# Designing an antibody Fv against Antitoxin

The target is Antitoxin: MKKIKGIEINPKIMFGKPVIAGTRIPVYLILDLLADGITRKEIIQDYYPSLTEEDVNAALKYGAKVIQNEEIKFVEKPEKSRIASL

The starting Fv, numbered sequentially along each chain: VH: EVQLVESGGGVVQPGRSLRLSCAASGFTFKYYDMHWVRQAPGKGLEWVAVILSYGNKKYYADSVKGRFTISRDNSKSTLYLQMNNLRAEDTAVYYCARDAQDLPATSSSSSPPFPYWGQGTLVTVSS VL: QSVLTQPPSVSAAPGQKVTISCSGSSSNIGSSDVSWYQQLPGTAPKLLIYDTNQRLSGIPDRFSGSKSGTSATLGITGLQTGDEADYYCGTFDDSTISIVFGGGTKLTVL

Folding the sequences together gives this model.
Amino acid sequence: MKKIKGIEINPKIMFGKPVIAGTRIPVYLILDLLADGITRKEIIQDYYPSLTEEDVNAALKYGAKVIQNEEIKFVEKPEKSRIASL
Amino acid sequence: EVQLVESGGGVVQPGRSLRLSCAASGFTFKYYDMHWVRQAPGKGLEWVAVILSYGNKKYYADSVKGRFTISRDNSKSTLYLQMNNLRAEDTAVYYCARDAQDLPATSSSSSPPFPYWGQGTLVTVSS
Amino acid sequence: QSVLTQPPSVSAAPGQKVTISCSGSSSNIGSSDVSWYQQLPGTAPKLLIYDTNQRLSGIPDRFSGSKSGTSATLGITGLQTGDEADYYCGTFDDSTISIVFGGGTKLTVL
């Protein structure tokens, strides 16, 4: 299990999805809400009142860190399950 | 209000198939992991399977691996369980259950609780 | 067969206290927190306790949970006739990457 500040990855919690530490709220859900135009304040007020603005920022930083550390390889066809292909 | 309503149960002979459905409402279905849990008559609870949100990972109890397939249709807010090659020991009430995103994880050893259950649907496998 | 072991039944008079045990192993209770469920006759299970000792909102404080080593305990004080039910423990098992339950304990309030 690997820990990043404010983020927990634990096989027992949400089957190993990255979550905000101390919660069961997956990081990707926070990112999805932000991408849909929901503000940090709305996420805290209307969706997850137990979160802080620091928690929402931690989700963003985690996403950025994952992308920074991503190793990209050549492929003949692009990956079909891109974010926009919901 | 979170609601989970199972359907598709019935009486079938051994070796046959059934498909169960669980209609979900009162929450954004695609964001939640969904589970099946069964209970044989007069017996205890047995976890069957989970499908993670977005449908990318599935885990099964050893007793059903290779025979049962969990799936979901997010556009219909519906969870499914395809049960093939049914056996007498599969006779049970089948419940769908939702994950616990709205509960804190208060410890590093926290485990998945089930705060939401449907009413169940009975599957009877007999000759 | 249930992975976790519970006594098949317990009983006590109204107003009394009971405990319900749940025995497991190092791959489940020894490494993972425990949840407790109440199942009234003819109904779906209802979550009472999660993370070993955390009551779900709306659950009276006369319900409590604890664990030590590979065993967990549900405590119920001030028993009421409405507490007659089956009670199940549940947890995560590291070795099978699955959720496991006890066989259930029938509580009779005499």
């Amino acid at each position: 299990m690997k820990k990043i500040k404010g983020i927990e990855i634990n096989p027992k919690i949400m089957f190993g999805k990255p979550v905000i530490a101390g919660t069961r709220i997956p990081v990707y859900l926070i990112l999805d809400l932000l991408a849909d135009g929901i503000t940090r304040k709305e996420i805290i007020q209307d969706y997850y009142p137990s979160l802080t603005e620091e928690d929402v920022n931690a989700a963003l930083k985690y996403g950025a860190k994952v992308i920074q550390n991503e190793e990209i390889k050549f492929v003949e066809k692009p990956e079909k399950s891109r974010i926009a292909s919901l | 209000e979170v609601q989970l309503v199972e359907s598709g149960g019935g009486v079938v002979q051994p070796g046959r198939s059934l498909r169960l459905s669980c209609a979900a409402s009162g929450f954004t279905f695609k964001y939640y992991d969904m589970h099946w849990v069964r209970q044989a008559p007069g017996k205890g609870l047995e976890w069957v399977a989970v499908i993670l949100s977005y449908g990318n990972k599935k885990y099964y109890a050893d007793s059903v691996k290779g025979r049962f397939t969990i799936s979901r249709d997010n556009s219909k807010s519906t969870l499914y369980l395809q049960m093939n090659n049914l056996r007498a020991e599969d006779t049970a009430v089948y419940y769908c259950a939702r994950d616990a995103q709205d509960l804190p994880a208060t410890s590093s050893s926290s485990s998945p609780p089930f705060p939401y259950w449907g009413q169940g649907t009975l599957v009877t496998v007999s000759s | 067969q249930s992975v976790l072991t519970q006594p098949p039944s317990v009983s006590a008079a109204p107003g009394q206290k009971v405990t319900i045990s749940c025995s497991g192993s190092s791959s489940n209770i020894g490494s993972s927190d425990v949840s407790w469920y109440q199942q009234l006759p003819g109904t779906a299970p209802k979550l009472l306790i999660y993370d070993t000792n955390q009551r779900l909102s709306g659950i009276p404080d006369r319900f409590s949970g604890s664990k030590s080593g590979t065993s967990a305990t549900l405590g119920i004080t001030g028993l009421q006739t409405g507490d007659e039910a089956d009670y199940y423990c549940g947890t995560f098992d590291d070795s099978t990457i699955s959720i496991v339950f006890g066989g259930g304990t029938k509580l009779t309030v005499l």

All structures and outcomes here are computed from models of the binding interface, not measured.

## CDR-H2, CDR-H3 and the light-chain loops

The first candidate, VH L52→I in CDR-H2, leaves predicted binding about the same. Leucine lies against target F15 and K17, while isoleucine keeps only K17. VL I99 picks up F15, perhaps compensating. The starting Fv remains the working design.

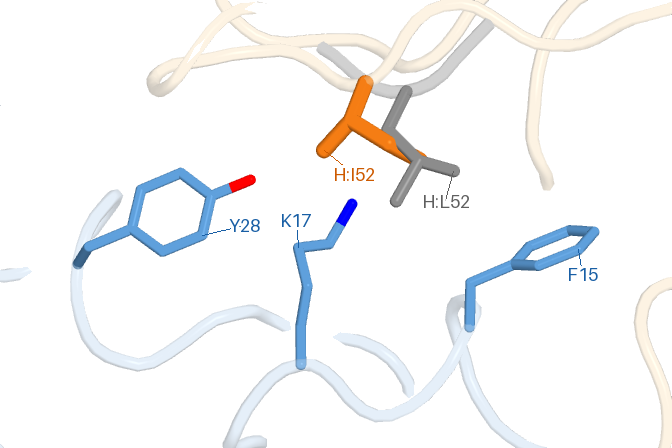
VH L52→I near target F15, K17 and Y28, with the old side chain gray, the new one orange and target residues blue. Here and below, any dashes link polar atoms that lie close in one sampled model; some don't hold up in repeat predictions, and the text doesn't count them.

VH P113→V in CDR-H3 underperforms in silico and is dropped. The proline rests against target R24, but with valine the complex cannot be placed reliably. Proline's rigidity may help shape this long loop.

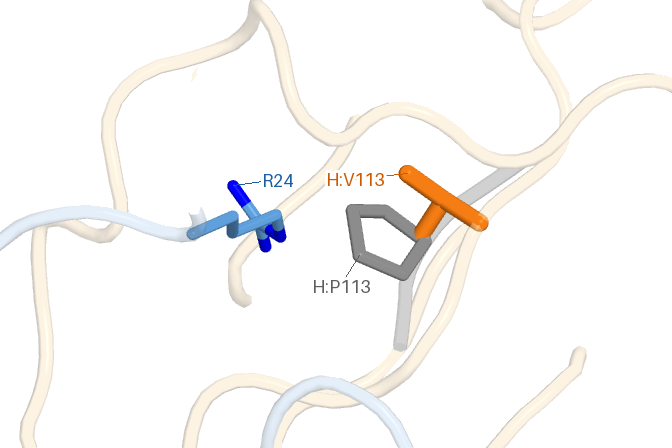
VH P113→V beside target R24.

With VL S32→R in CDR-L1, predicted binding hardly moves. Arginine keeps serine's contact with target K12 and adds a hydrogen bond to its backbone, but VH contacts with target M14 and K17 are lost. It is not kept.

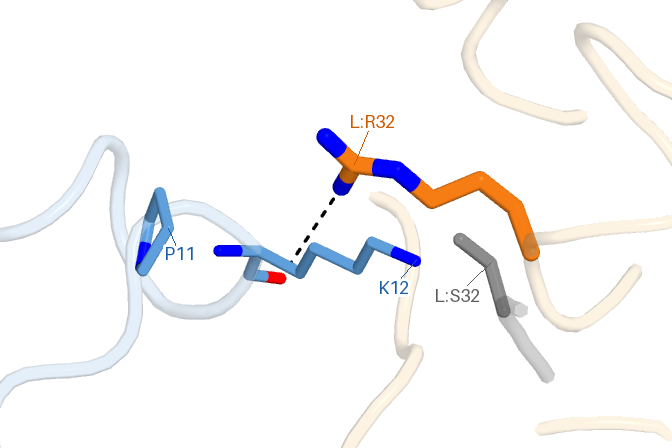
VL S32→R beside target P11 and K12.

The combination VH Y31→R + VH Y54→W + VL S32→G + VL D94→R is also level in silico. VH R31 still touches target L29 and adds salt bridges to target D32 and D36. VH W54 stays on target Y28 but loses tyrosine's hydrogen bond to D32. VL G32 lets go of target K12, and VL R94 touches that lysine without aspartate's salt bridge. The pose shifts, gains and losses may cancel, and the working design is unchanged.

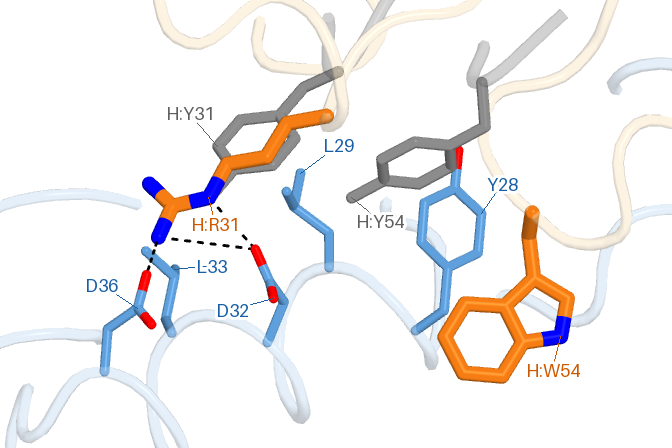
VH Y31→R + VH Y54→W near target Y28, L29, D32, L33 and D36.

VL F92→I in CDR-L3 makes no appreciable difference to predicted binding. The ring lies against target K12, which isoleucine only grazes. VL S31 and VL D94 make new contacts with that lysine, possibly covering the loss. Phenylalanine stays.

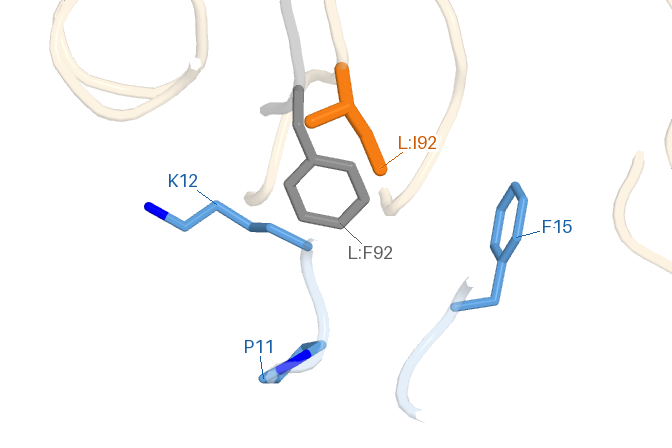
VL F92→I near target P11, K12 and F15.

## Around target F15, K17 and Y28

VH D33→W in CDR-H1 makes predicted binding much stronger. Aspartate offers a salt bridge to target K17. Tryptophan instead spreads across target M14, F15, K17 and P26 and hydrogen-bonds to target Y28. The likely lesson is that a charged residue can belong to a largely nonpolar patch: lysine has a long hydrocarbon stem, and covering it and its neighbors can be worth more than pairing its charge. This becomes the working design.

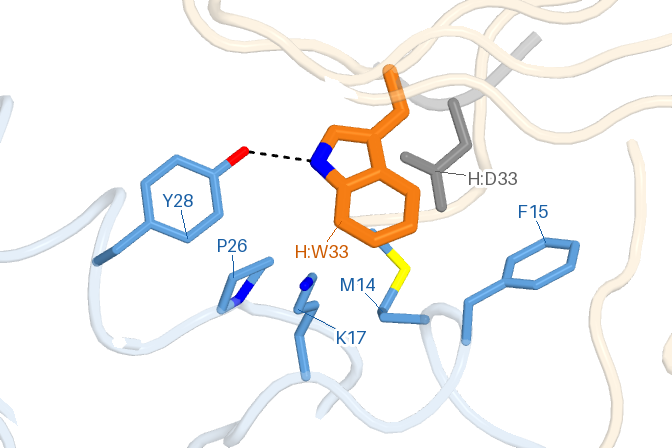
VH D33→W among target M14, F15, K17, P26 and Y28.

Next, VH L52→T outperforms that design in silico and is carried forward. Leucine by now only brushes target K17 and Y28. Threonine brushes Y28 alone, and VH W33 loses touch with target P26, so the contacts do not explain the gain. A smaller side chain may simply sit more comfortably near the tryptophan.

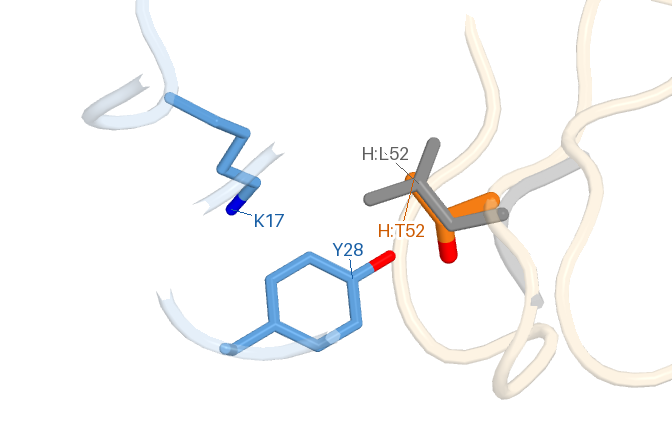
VH L52→T near target K17 and Y28.

## CDR-H1, CDR-H2 and the CDR-H3 loop

VH Y31→F + VH S108→V + VH S111→T + VL S31→A is predicted to destabilize the complex severely and is discarded. In the working design, VH Y31 nestles against target L29, L33 and Y47 and hydrogen-bonds to target D36, a bond phenylalanine cannot make. VH S108 and S111 form backbone hydrogen bonds to target N10 and R24, respectively, and VL S31 skims target K12. The candidate yields no dependable pose. The missing hydroxyl or branching in the loop could be responsible, but neither is isolated.

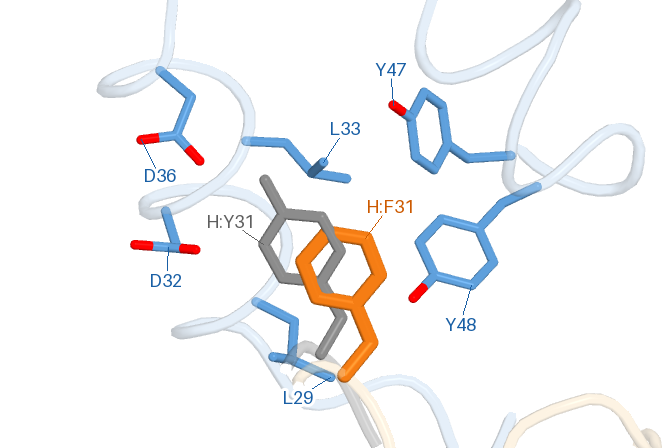
VH Y31→F near target L29, D32, L33, D36, Y47 and Y48.

Predicted binding holds steady with VH K57→N in CDR-H2. Lysine scarcely reaches target K17, whereas asparagine lies against it and forms a hydrogen bond. Such a bond may do little more than replace one to water. The replacement is not adopted.

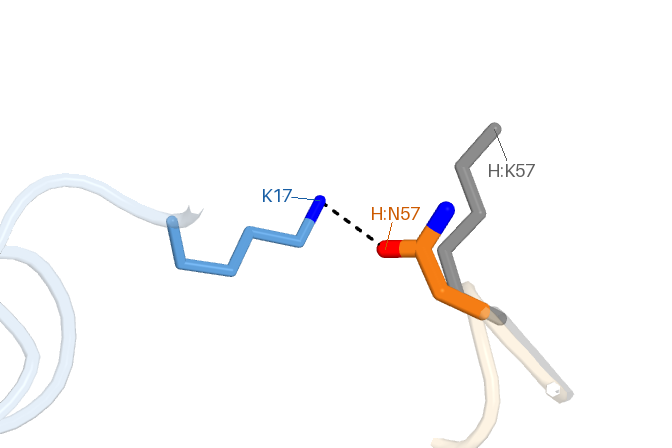
VH K57→N beside target K17.

VH L103→Y in CDR-H3 performs on a par with the working design in silico. Both side chains make only glancing contact with target R24, so the ring apparently finds nothing useful to cover. Leucine is retained.

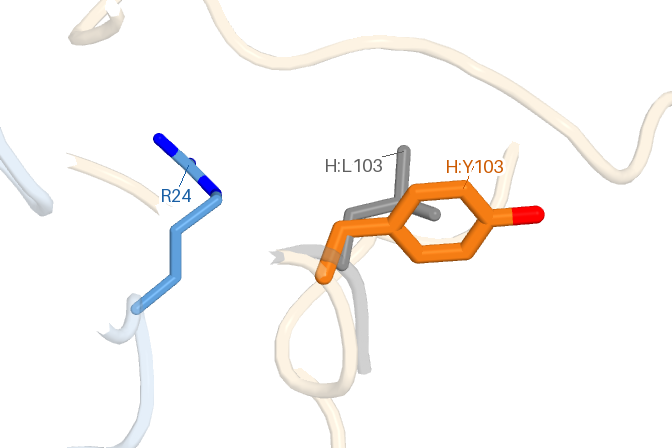
VH L103→Y beside target R24.

For VH D99→N + VH L103→I + VH S108→R + VH S109→P, all in CDR-H3, predicted binding is far weaker. Beforehand, VH D99 touches target M14, VH S108 has its backbone bond to target N10, and VH L103 and S109 graze target R24 and K12, respectively. Afterward, the binding position is too uncertain to read contacts from. Added positive charge near basic residues or a proline constraining the loop could each hurt. The set is dropped.

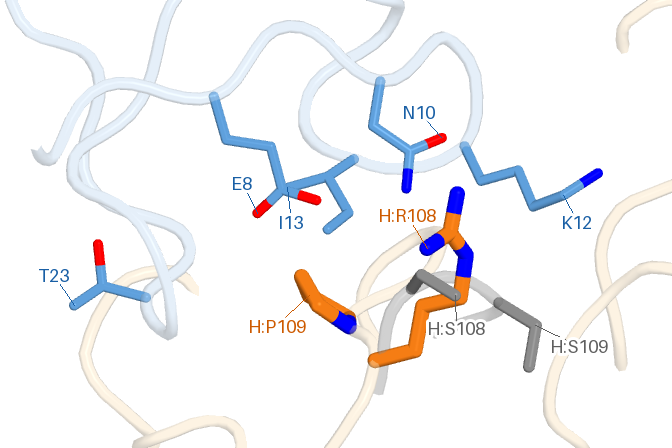
VH S108→R + VH S109→P, laid onto the working design's pose, near target E8, N10, K12, I13 and T23.

VH Y54→L is neutral in silico and is not kept. Tyrosine contacts target Y28 and D32 and hydrogen-bonds to the latter, while leucine just reaches D32. Those contacts appear dispensable here.

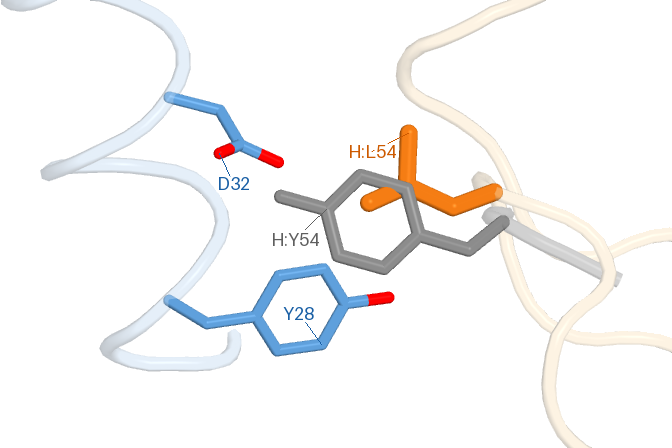
VH Y54→L near target Y28 and D32.

## Around target R24, K12 and K17

VH Q101→P + VH D102→E + VH T106→S + VL D94→S is predicted to stabilize the complex, and all four enter the working design. VH position 101 trades target M14 for R24 and I25. The longer VH E102 reaches target Y48, where aspartate had no lasting contact, and VH position 106 has none before or after. VL S94 touches target K12 without the former salt bridge.

Meanwhile, VH D99 leaves target M14 for a salt bridge with R24, and the backbone bonds from VH P104 and A105 to the target disappear. CDR-H3 seems to settle into a different fit, though no single replacement can be credited.

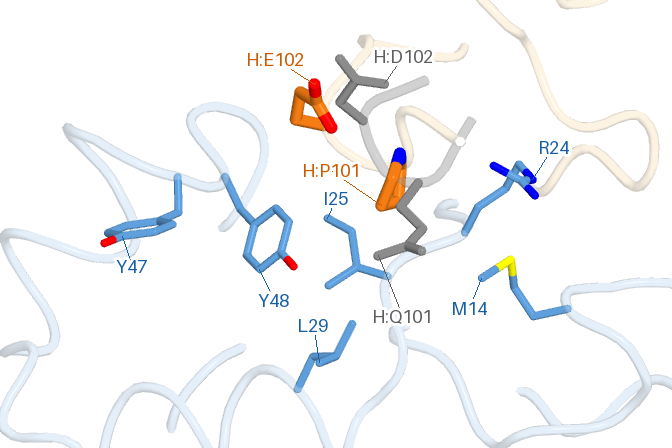
VH Q101→P + VH D102→E near target M14, R24, I25, L29, Y47 and Y48.

VL S94→R underperforms by a wide margin in silico, so serine stays. Serine sits against target K12, but arginine makes only faint contact, and VH P101 loses target R24. Repulsion from the lysine is plausible. However, arginine was tolerated here in the earlier combination with a shifted pose, so any penalty seems to depend on its surroundings.

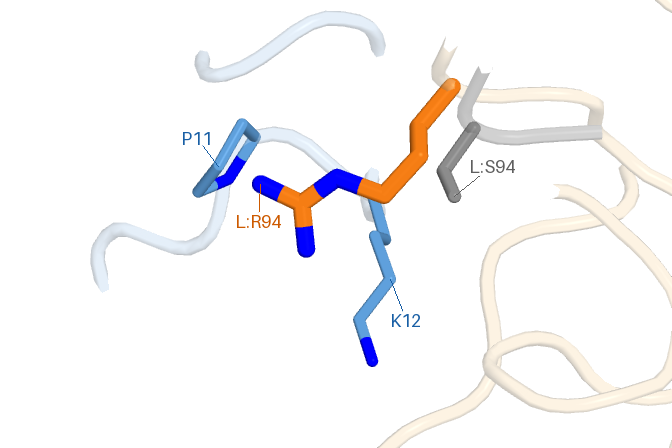
VL S94→R beside target P11 and K12.

With VH W33→E + VH S53→D + VH S109→D + VH P113→F, predicted binding is much weaker, and the candidate is set aside. VH E33 forms a salt bridge to target K17 and keeps the bond to Y28, but gives up tryptophan's packing on M14 and F15. VH D53 swaps serine's hydrogen bond to target Y28 for packing on Y28 and L29, bringing a like charge near target D32.

VH position 109 goes from touching target R24 to grazing I13. VH F113 contacts R24 more fully than proline did, but the salt bridge from VH D99 is lost. Losing tryptophan is a likely contributor given its earlier effect, although the other replacements may also matter.

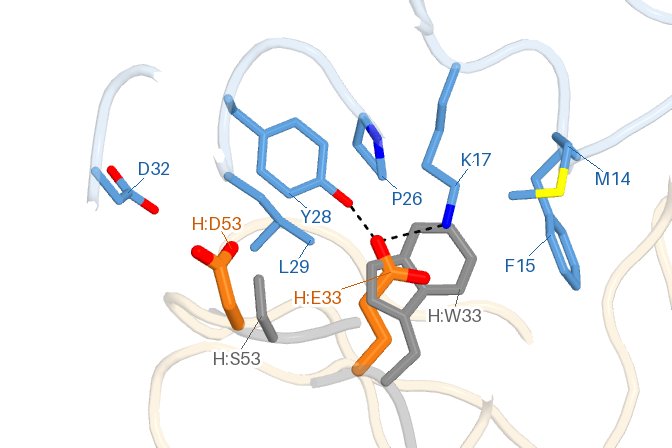
VH W33→E + VH S53→D near target M14, F15, K17, P26, Y28, L29 and D32.

## What this target wants from a binder

The best design carries VH D33→W + VH L52→T + VH Q101→P + VH D102→E + VH T106→S + VL D94→S. It has a confidently modelled interface and far stronger predicted binding than the start.

Its sequence: VH: EVQLVESGGGVVQPGRSLRLSCAASGFTFKYYWMHWVRQAPGKGLEWVAVITSYGNKKYYADSVKGRFTISRDNSKSTLYLQMNNLRAEDTAVYYCARDAPELPASSSSSSPPFPYWGQGTLVTVSS VL: QSVLTQPPSVSAAPGQKVTISCSGSSSNIGSSDVSWYQQLPGTAPKLLIYDTNQRLSGIPDRFSGSKSGTSATLGITGLQTGDEADYYCGTFDSSTISIVFGGGTKLTVL

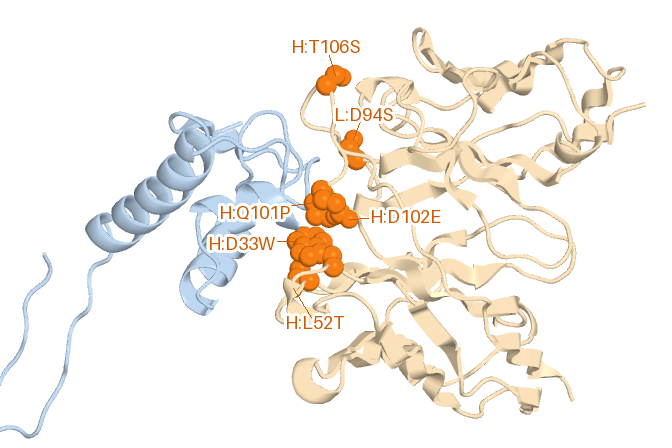
The final complex, with the target pale blue, the binder pale orange and side chains that differ from the start as orange spheres.

The predictions most clearly favor a large aromatic at VH 33, where tryptophan covers target M14, F15 and K17 and hydrogen-bonds to Y28. Alongside it, the small threonine is preferred to leucine at VH 52. VH V50, VH Y59, VL F92 and VL I97 add nonpolar contact around target F15.

On the target's helical surface, the favored model places VH Y31 against L29, L33 and Y47, with its hydroxyl bonded to D36. VH K30 pairs with that same aspartate, and VH S53 bonds to target Y28. In CDR-H3, the predictions favor an arrangement with acidic VH D99 at target R24, VH P101 against R24 and I25, and VH E102 reaching Y48, though their separate contributions are unresolved. Near target K12, a small neutral serine at VL 94 suffices.

The predictions argue against an acid in place of VH W33, valine in place of VH P113, and arginine at VL 94 in this design. More tentatively, they discourage an acid at VH 53 near target D32, and branched, bulky or rigid replacements in the serine stretch of CDR-H3. Extra hydrogen bonds from VH 57 or VL 32 bring no predicted benefit.